The target is the phosphorelay protein LuxU from Vibrio: MEIEAFVDESILTQMIKDTSADVIPILIDHYLEESQLRLNNIDLALSDKNLEQLEFETHTLGSSALALGNHVLSRSAREIERLCLEGKPEQAFEKVDSLQNVARKSLSAISLRKELGFSESSS

The starting antibody Fv, with each chain numbered sequentially: VH: QVQLVQSGAEVKKPGSSVKVSCKASGGTLGTSPVSWVRQAPGQGLEYLGYIVAFINDANYNEKFKGRVTITADKSTSTAYMELSSLRSEDTAVYYCARNLYSSSSSGYLRSVWGQGTMVTVSS VL: DVVMTQSPLSLPVTLGQPASISCRSSQSLLSSSGDNELNWFQQRPGQSPRRLIYKASNRDSGVPDRFSGSGSGTDFTLKISRVEAEDVGVYYCMQVLYLPYTFGQGTKLEIK

Structure prediction before any mutation:
Amino acid sequence: MEIEAFVDESILTQMIKDTSADVIPILIDHYLEESQLRLNNIDLALSDKNLEQLEFETHTLGSSALALGNHVLSRSAREIERLCLEGKPEQAFEKVDSLQNVARKSLSAISLRKELGFSESSS
Amino acid sequence: QVQLVQSGAEVKKPGSSVKVSCKASGGTLGTSPVSWVRQAPGQGLEYLGYIVAFINDANYNEKFKGRVTITADKSTSTAYMELSSLRSEDTAVYYCARNLYSSSSSGYLRSVWGQGTMVTVSS
Amino acid sequence: DVVMTQSPLSLPVTLGQPASISCRSSQSLLSSSGDNELNWFQQRPGQSPRRLIYKASNRDSGVPDRFSGSGSGTDFTLKISRVEAEDVGVYYCMQVLYLPYTFGQGTKLEIK
């Protein structure tokens, strides 16, 4: 139930078809590690009031989250990226706490999803 | 290679607390959740909750809400489960568990369980 | 909570013969993606549990092919095609679709 709220299974299904079931946990592990780096850099961008860095990091996180099926995290990151592009730094920085909370739930959900396992399906 | 090594048996009085440790030996906690499960003597298995250590996200079975706390220390690769306000029905073997993934071929997905920690609650 | 009901609870089996364990859930375990989120575990005497099957029918690494899982929705079966002495223990089904995850009561397999 909670997993489906934060993980789009159709994306994972397509990735299995494009690669193989045994590759998916490796891709998820890499994504989880990289996402932690992105989130740390987002906190630094907030601390430094660095709008350009915030835009870069939310763009990168939004893209990778979408590719791995963390659709809610992707939308949250892209909302902040949009505010950066529109020149609205105060609104962008205000949403960082919300992004971090969504990220915690989203990354936990896909970590749990990985533990359920993957299989090749021919039917 | 990676083993989960738990702390030793404990005898506790009703109303006290216990904290069981679970150390990842030969590796790290990684990006996978660590689950906690208990088994009362002669009984079946009961799920307590989990932690995804790298983002410090924990989830608890509602049955134990307010009494269970699951934490992790990434620097020592150790997860912890603390149960407070102990009752005699909390007497059980407590297990930590996780899955391991390997990039080598047929050993790709397997479960790893700690050896168990007996907690006895009696007067 | 999702209730998991196993039958039989005690299963004496002759060496070399097949064994079959049933697991029923109080709710469908079929996810929106079409996967059945049901695991099977083995606990040998004096040991920690070990996962045998995930997603109803997929064997974990190192699990002998005499173990197979089947079923969908609310009804699931674990089969051992030819029971060996090392198969003695308690077998649990576990649903992993709804938190909290829940286990069946266990089925004790014995050699008669």

All structures and outcomes here are computed predictions, untested by experiment.

## Step 1: Heavy 55 and 100

Q: Heavy I55 rests against target R104, L107 and S108, while heavy L100 has no stable contact. What does I55N/L100E do?

A: Predicted binding is improved, and this becomes the running best. Heavy N55 hydrogen-bonds to target S108 and the R104 backbone, which plausibly suits this polar spot. Heavy E100 stays off the target but may contribute indirectly.

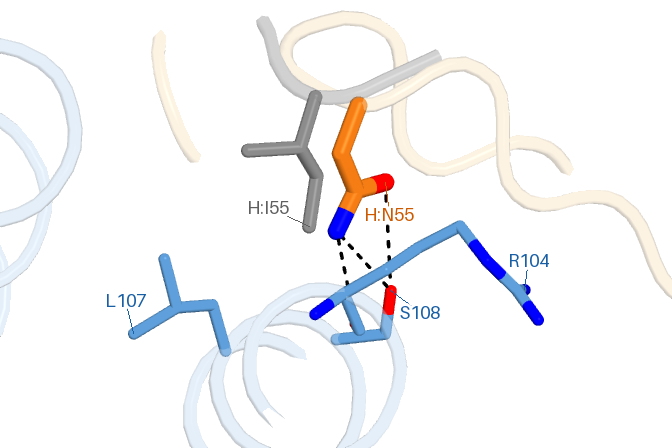
Heavy I55N, with the old side chain gray, the new one orange, and target R104, L107 and S108 blue. Only one of the repeated predictions is pictured each time, with dashes for its possible hydrogen bonds; the discussion ignores those that don't recur across predictions.

## Step 2: Heavy 54, light 32

Q: Heavy F54 nestles among target L32, Q36, L107 and S111, and light S32 hydrogen-bonds to target E4. How does heavy F54W with light S32T fare?

A: Predicted affinity decreases. Light T32 keeps the hydrogen bond, but heavy W54 loses target Q36 and S111, perhaps because its larger ring fits poorly.

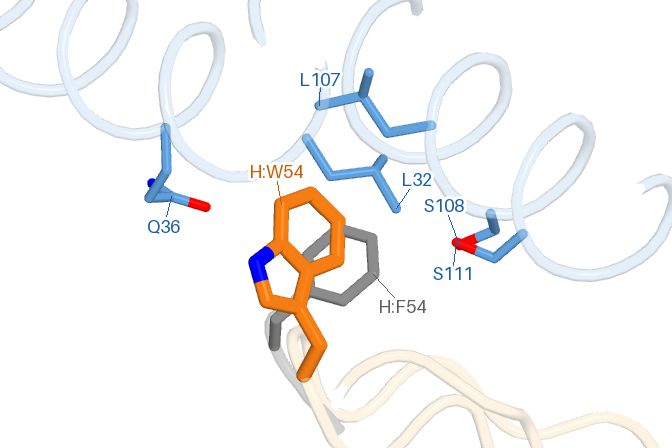
Heavy F54W beside target L32, Q36, L107 and S111.

## Step 3: Heavy 33, light 33 and 54

Q: Heavy P33 touches target L112 and E115, light S33 touches target E9, and light Y54 meets target G117 and the F118 backbone. What follows heavy P33A with light S33G/Y54W?

A: Predicted binding is essentially unchanged, so the running best stays. Light W54 covers target G117 to S119, and the heavy A33 backbone bonds to target E115, possibly offsetting contacts lost elsewhere.

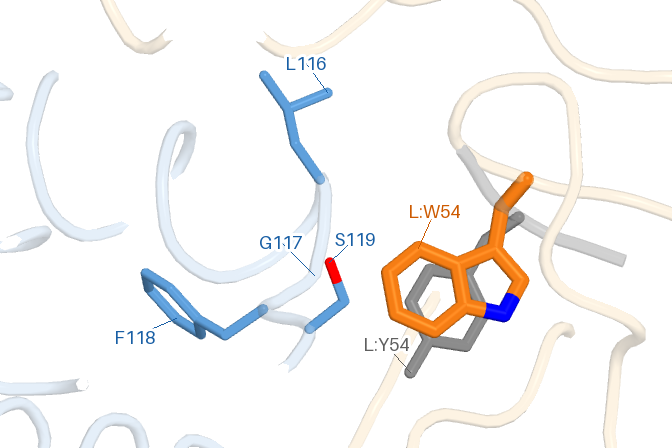
Light Y54W beside target G117, F118 and S119.

## Step 4: Heavy 54, light 98

Q: Heavy F54 occupies the target's L32 and L107 patch, and light Y98 touches target M1. What about heavy F54T with light Y98V?

A: The result is a large predicted loss. The pose shifts, heavy T54 only grazes target Q36, and light V98 has no stable partner. Both smaller side chains probably give up useful packing.

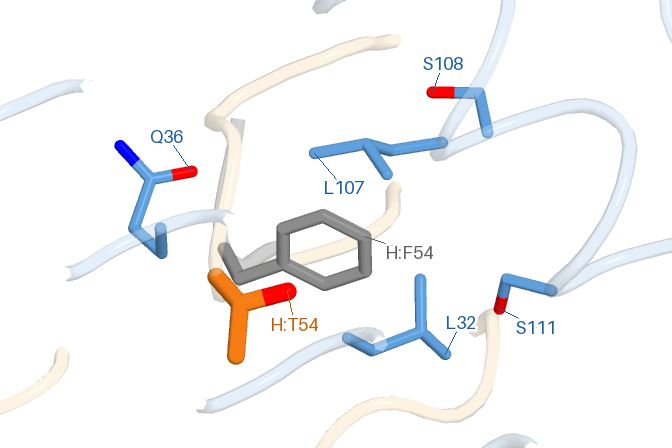
Heavy F54T beside target L32, Q36 and L107.

## Step 5: Heavy 107, light 55

Q: Heavy G107 grazes target D22. Light K55 touches target L116 and G117, near the similarly charged R113. What does heavy G107K with light K55Y do?

A: It is strongly disfavored by the calculation. Light Y55 hydrogen-bonds to target R113 and G117, yet heavy F54 and light Y54 lose contacts. Replacing glycine may also strain the heavy loop.

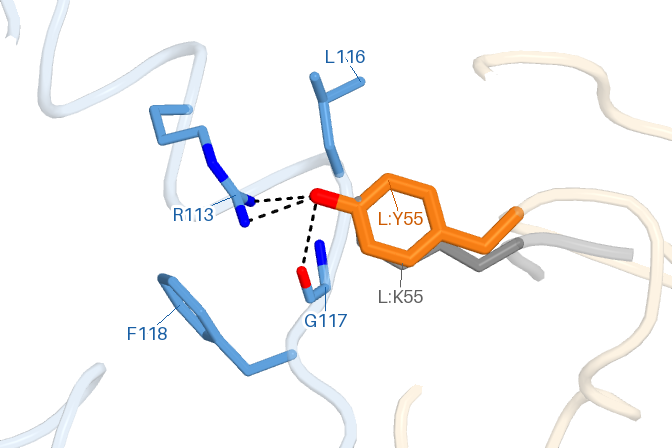
Light K55Y beside target R113, L116 and G117.

## Step 6: Heavy 31 and 54, light 96

Q: Heavy T31 hydrogen-bonds to target D29 and S111 and, like heavy F54, touches target L32. Light V96 meets target L116. How does heavy T31L/F54L with light V96D fare?

A: Predicted affinity decreases sharply, and no reliable pose emerges. Losing the threonine hydroxyl or placing a charge against leucine could be responsible.

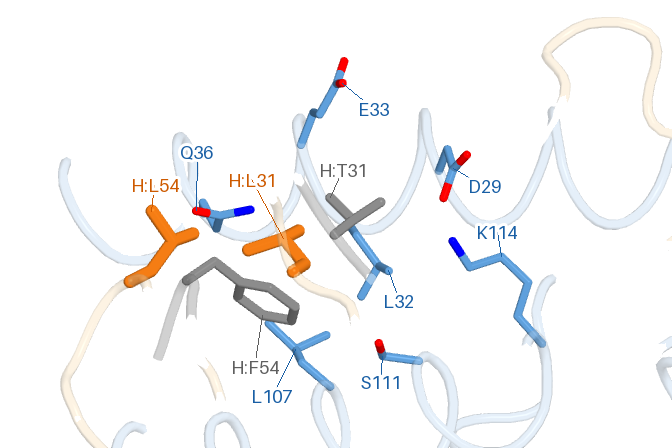
Heavy T31L/F54L overlaid on the earlier pose, near target D29, L32 and Q36.

## Step 7: Heavy 31, 50 and 101

Q: Heavy T31 bonds to target D29, heavy Y50 touches target L112, and heavy Y101 lies against target P25 and K114. What comes of T31R/Y50V/Y101F?

A: Predicted binding is greatly reduced. The antibody cannot be placed with confidence, so lost hydrogen bonds and packing are only a possible explanation.

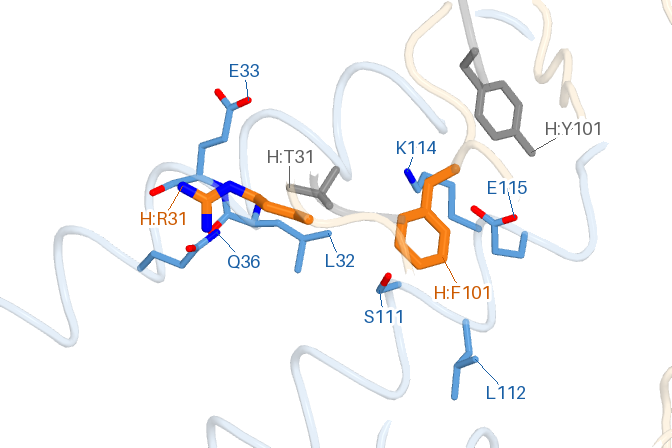
Heavy T31R/Y101F overlaid on the earlier pose, near target L32, K114 and E115.

## Step 8: Light 35 and 54

Q: Light D35 sits near another acid, target E9, while light Y54 hydrogen-bonds to the target F118 backbone. What does D35Y/Y54Q bring?

A: It brings a large predicted loss. Both new residues merely brush the target. Giving up the light Y54 contacts may outweigh any relief from charge repulsion.

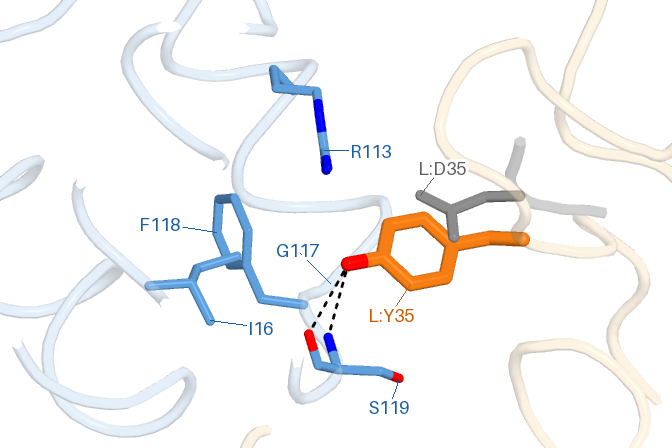
Light D35Y beside target I16, R113 and S119.

## Step 9: Heavy 101 and 104, light 101

Q: Heavy Y101 touches target P25 and K114, whereas heavy S104 and light Y101 lack stable contacts. What about heavy Y101N/S104D with light Y101L?

A: The combination is computed to be unfavorable. Heavy N101 bonds to target D29, and heavy L109 reaches target K114 and E115, apparently without making up for the missing ring.

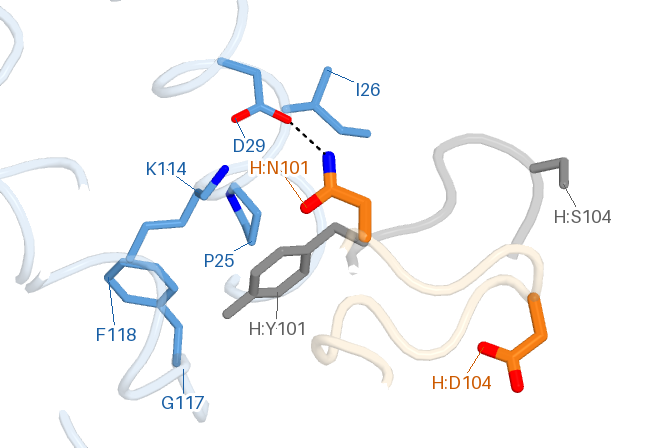
Heavy Y101N/S104D with target P25, D29 and K114.

## Step 10: Heavy 33 and 106

Q: Heavy P33 sits against target L112 and E115, and heavy S106 skims target D22. How does P33Y/S106K fare?

A: Predicted binding is reduced. Heavy Y33 keeps both partners, while heavy K106 has none. Heavy S32 loses its hydrogen bonds to target K114 and E115, and heavy Y50 loses target L112, suggesting crowding.

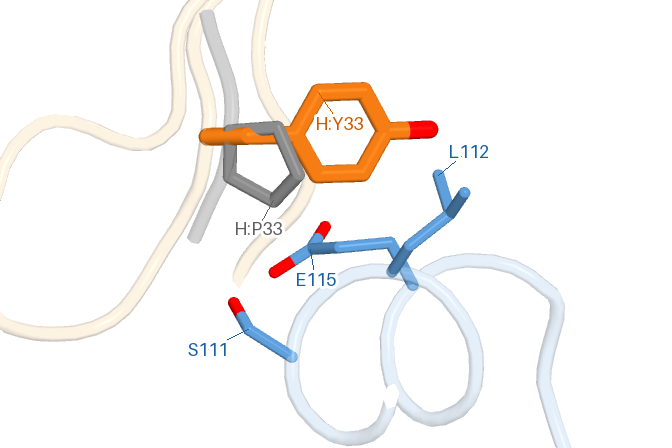
Heavy P33Y beside target S111, L112 and E115.

## Step 11: Light 33 and 37

Q: Light S33 touches target E9, and light E37 touches target L116. What does S33Y/E37M do?

A: Predicted affinity holds about level, and neither replacement is kept. Light Y33 adds packing against target R113 and L116, but light Y54 loses its contacts, so the effects may cancel.

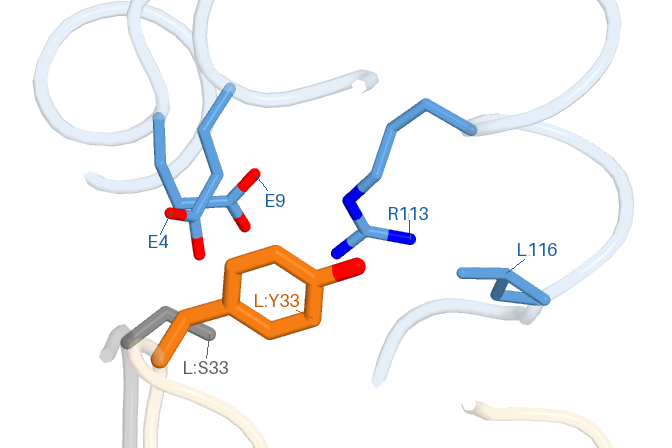
Light S33Y beside target E9, R113 and L116.

## Step 12: Heavy 54 and 107

Q: Heavy F54 lies against target L32 and L107, and heavy G107 brushes target D22. What follows F54R/G107L?

A: The calculation strongly disfavors it and finds no dependable pose. A charge among leucines, a less flexible loop, or both could be the cause.

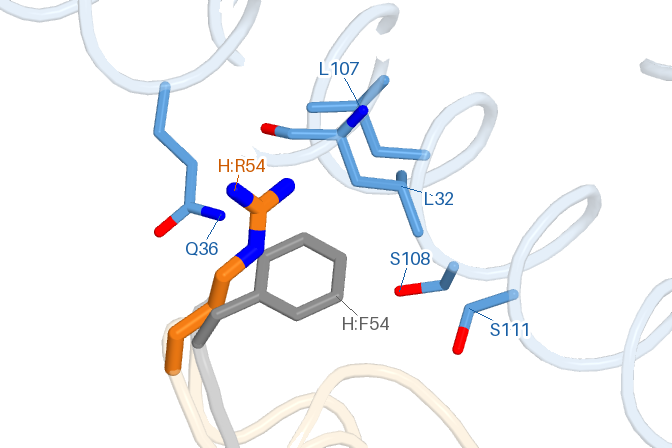
Heavy F54R overlaid on the earlier pose, near target L32, Q36 and L107.

## Step 13: Heavy 57, light 97

Q: Heavy D57 forms a salt bridge with target R104 and hydrogen-bonds to S108. Light L97 grazes target M1. What about heavy D57N with light L97I?

A: Predicted affinity decreases. Heavy N57 keeps the hydrogen bond but loses the salt bridge, the likeliest cost, though light Y98 also leaves target M1.

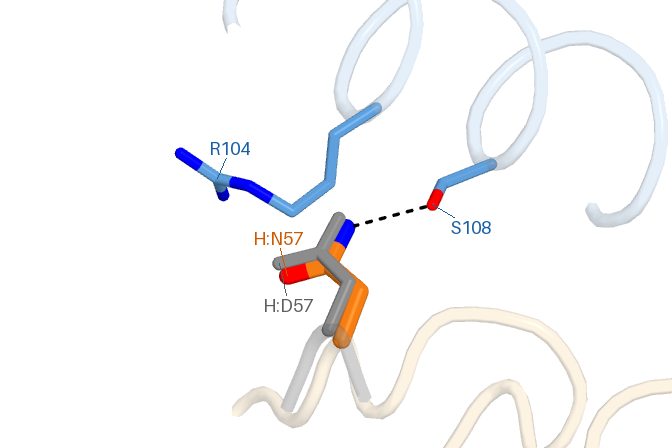
Heavy D57N beside target R104 and S108.

## Step 14: Heavy 108, light 32

Q: Heavy Y108 has no lasting contact, and light S32 hydrogen-bonds to target E4. How does heavy Y108Q with light S32R fare?

A: Predicted binding is about unchanged, so the running best stands. Light R32 forms a salt bridge with target E4, perhaps worth little more than the bond it replaces.

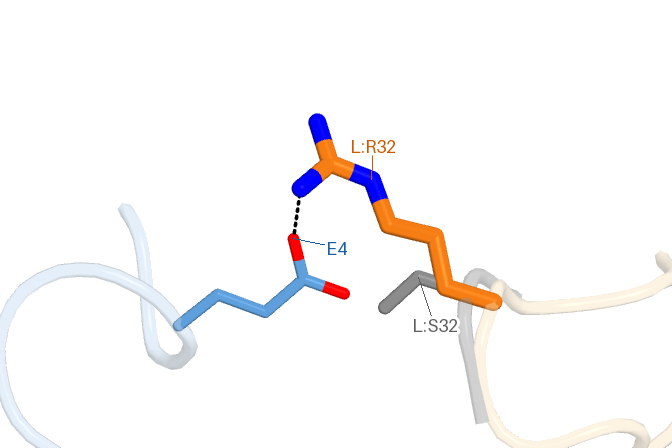
Light S32R beside target E4.

## Step 15: Heavy 54 and 106

Q: Heavy F54 touches target L32, Q36, L107 and S111, while heavy S106 skims target D22. What does F54L/S106P bring?

A: It brings a predicted gain and a new running best. Heavy P106 settles against target D22 and may stiffen its loop. Heavy L54 stays hydrophobic but retains only target L32 and Q36. Neither replacement is tested alone.

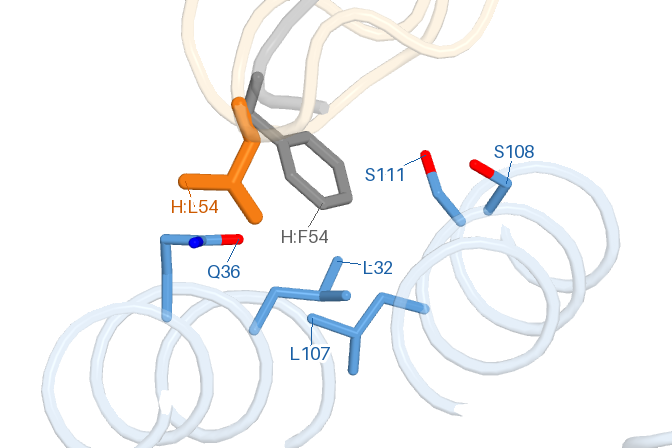
Heavy F54L beside target L32, Q36 and L107.

## Step 16: Heavy 52 and 54, light 98

Q: Heavy V52 touches target S108 and S111, heavy L54 touches target L32 and Q36, and light Y98 meets target M1. What comes of heavy V52L/L54F with light Y98Q?

A: It is computed to be favorable and is kept. The restored heavy F54 regains target L107, heavy L52 keeps both serines, and light Q98 loses target M1. Fuller packing by the heavy loop may explain the gain.

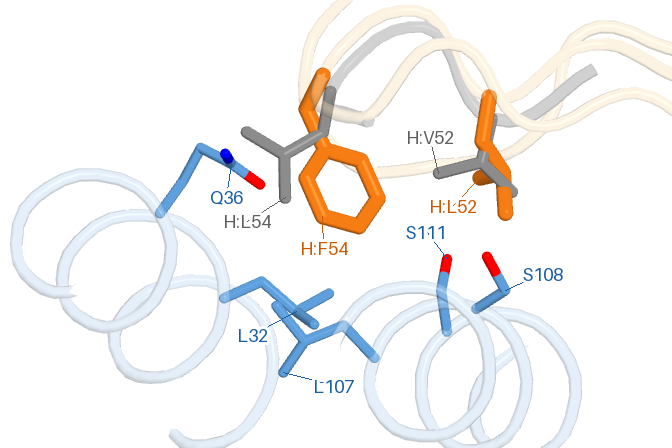
Heavy V52L/L54F beside target L32, L107, S108 and S111.

## What LuxU wants from a binder

The best design comes from step 16. It carries heavy V52L/I55N/L100E/S106P and light Y98Q, a large predicted gain over the start: VH: QVQLVQSGAEVKKPGSSVKVSCKASGGTLGTSPVSWVRQAPGQGLEYLGYILAFNNDANYNEKFKGRVTITADKSTSTAYMELSSLRSEDTAVYYCARNEYSSSSPGYLRSVWGQGTMVTVSS VL: DVVMTQSPLSLPVTLGQPASISCRSSQSLLSSSGDNELNWFQQRPGQSPRRLIYKASNRDSGVPDRFSGSGSGTDFTLKISRVEAEDVGVYYCMQVLQLPYTFGQGTKLEIK

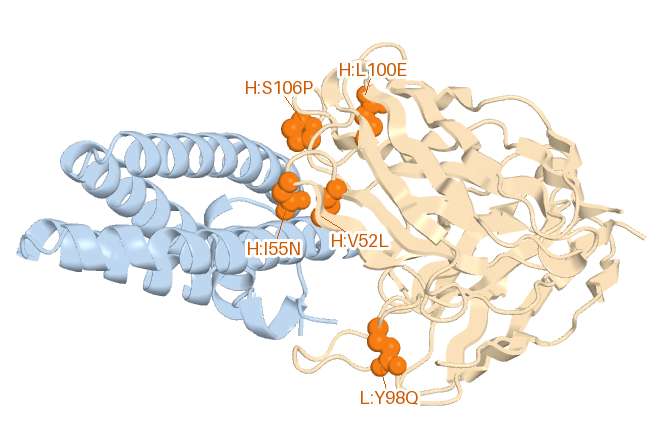
The final complex, with the target pale blue, the binder pale orange and side chains changed from the start as orange spheres.

Because the replacements come in groups, preferences at single positions are inferences. The predictions favor a hydrophobic heavy 54 against target L32 and L107, with phenylalanine reaching further than leucine. Around it, they favor leucine at heavy 52, a hydrogen-bonding asparagine at heavy 55, and an acid at heavy 57 facing target R104. Proline at heavy 106 appears to suit target D22 and I26.

The favored designs also keep small polar residues at heavy 31 and 32, a compact heavy 33, tyrosines at heavy 50, heavy 101 and light 54, and a nonpolar light 96 against target L116. Extra contacts from light 32 and 33 come with no clear predicted benefit.

The calculation disfavors variants that put tryptophan, threonine or arginine at heavy 54, enlarge heavy 31 or 33, neutralize heavy D57, charge light 96, or replace heavy G107.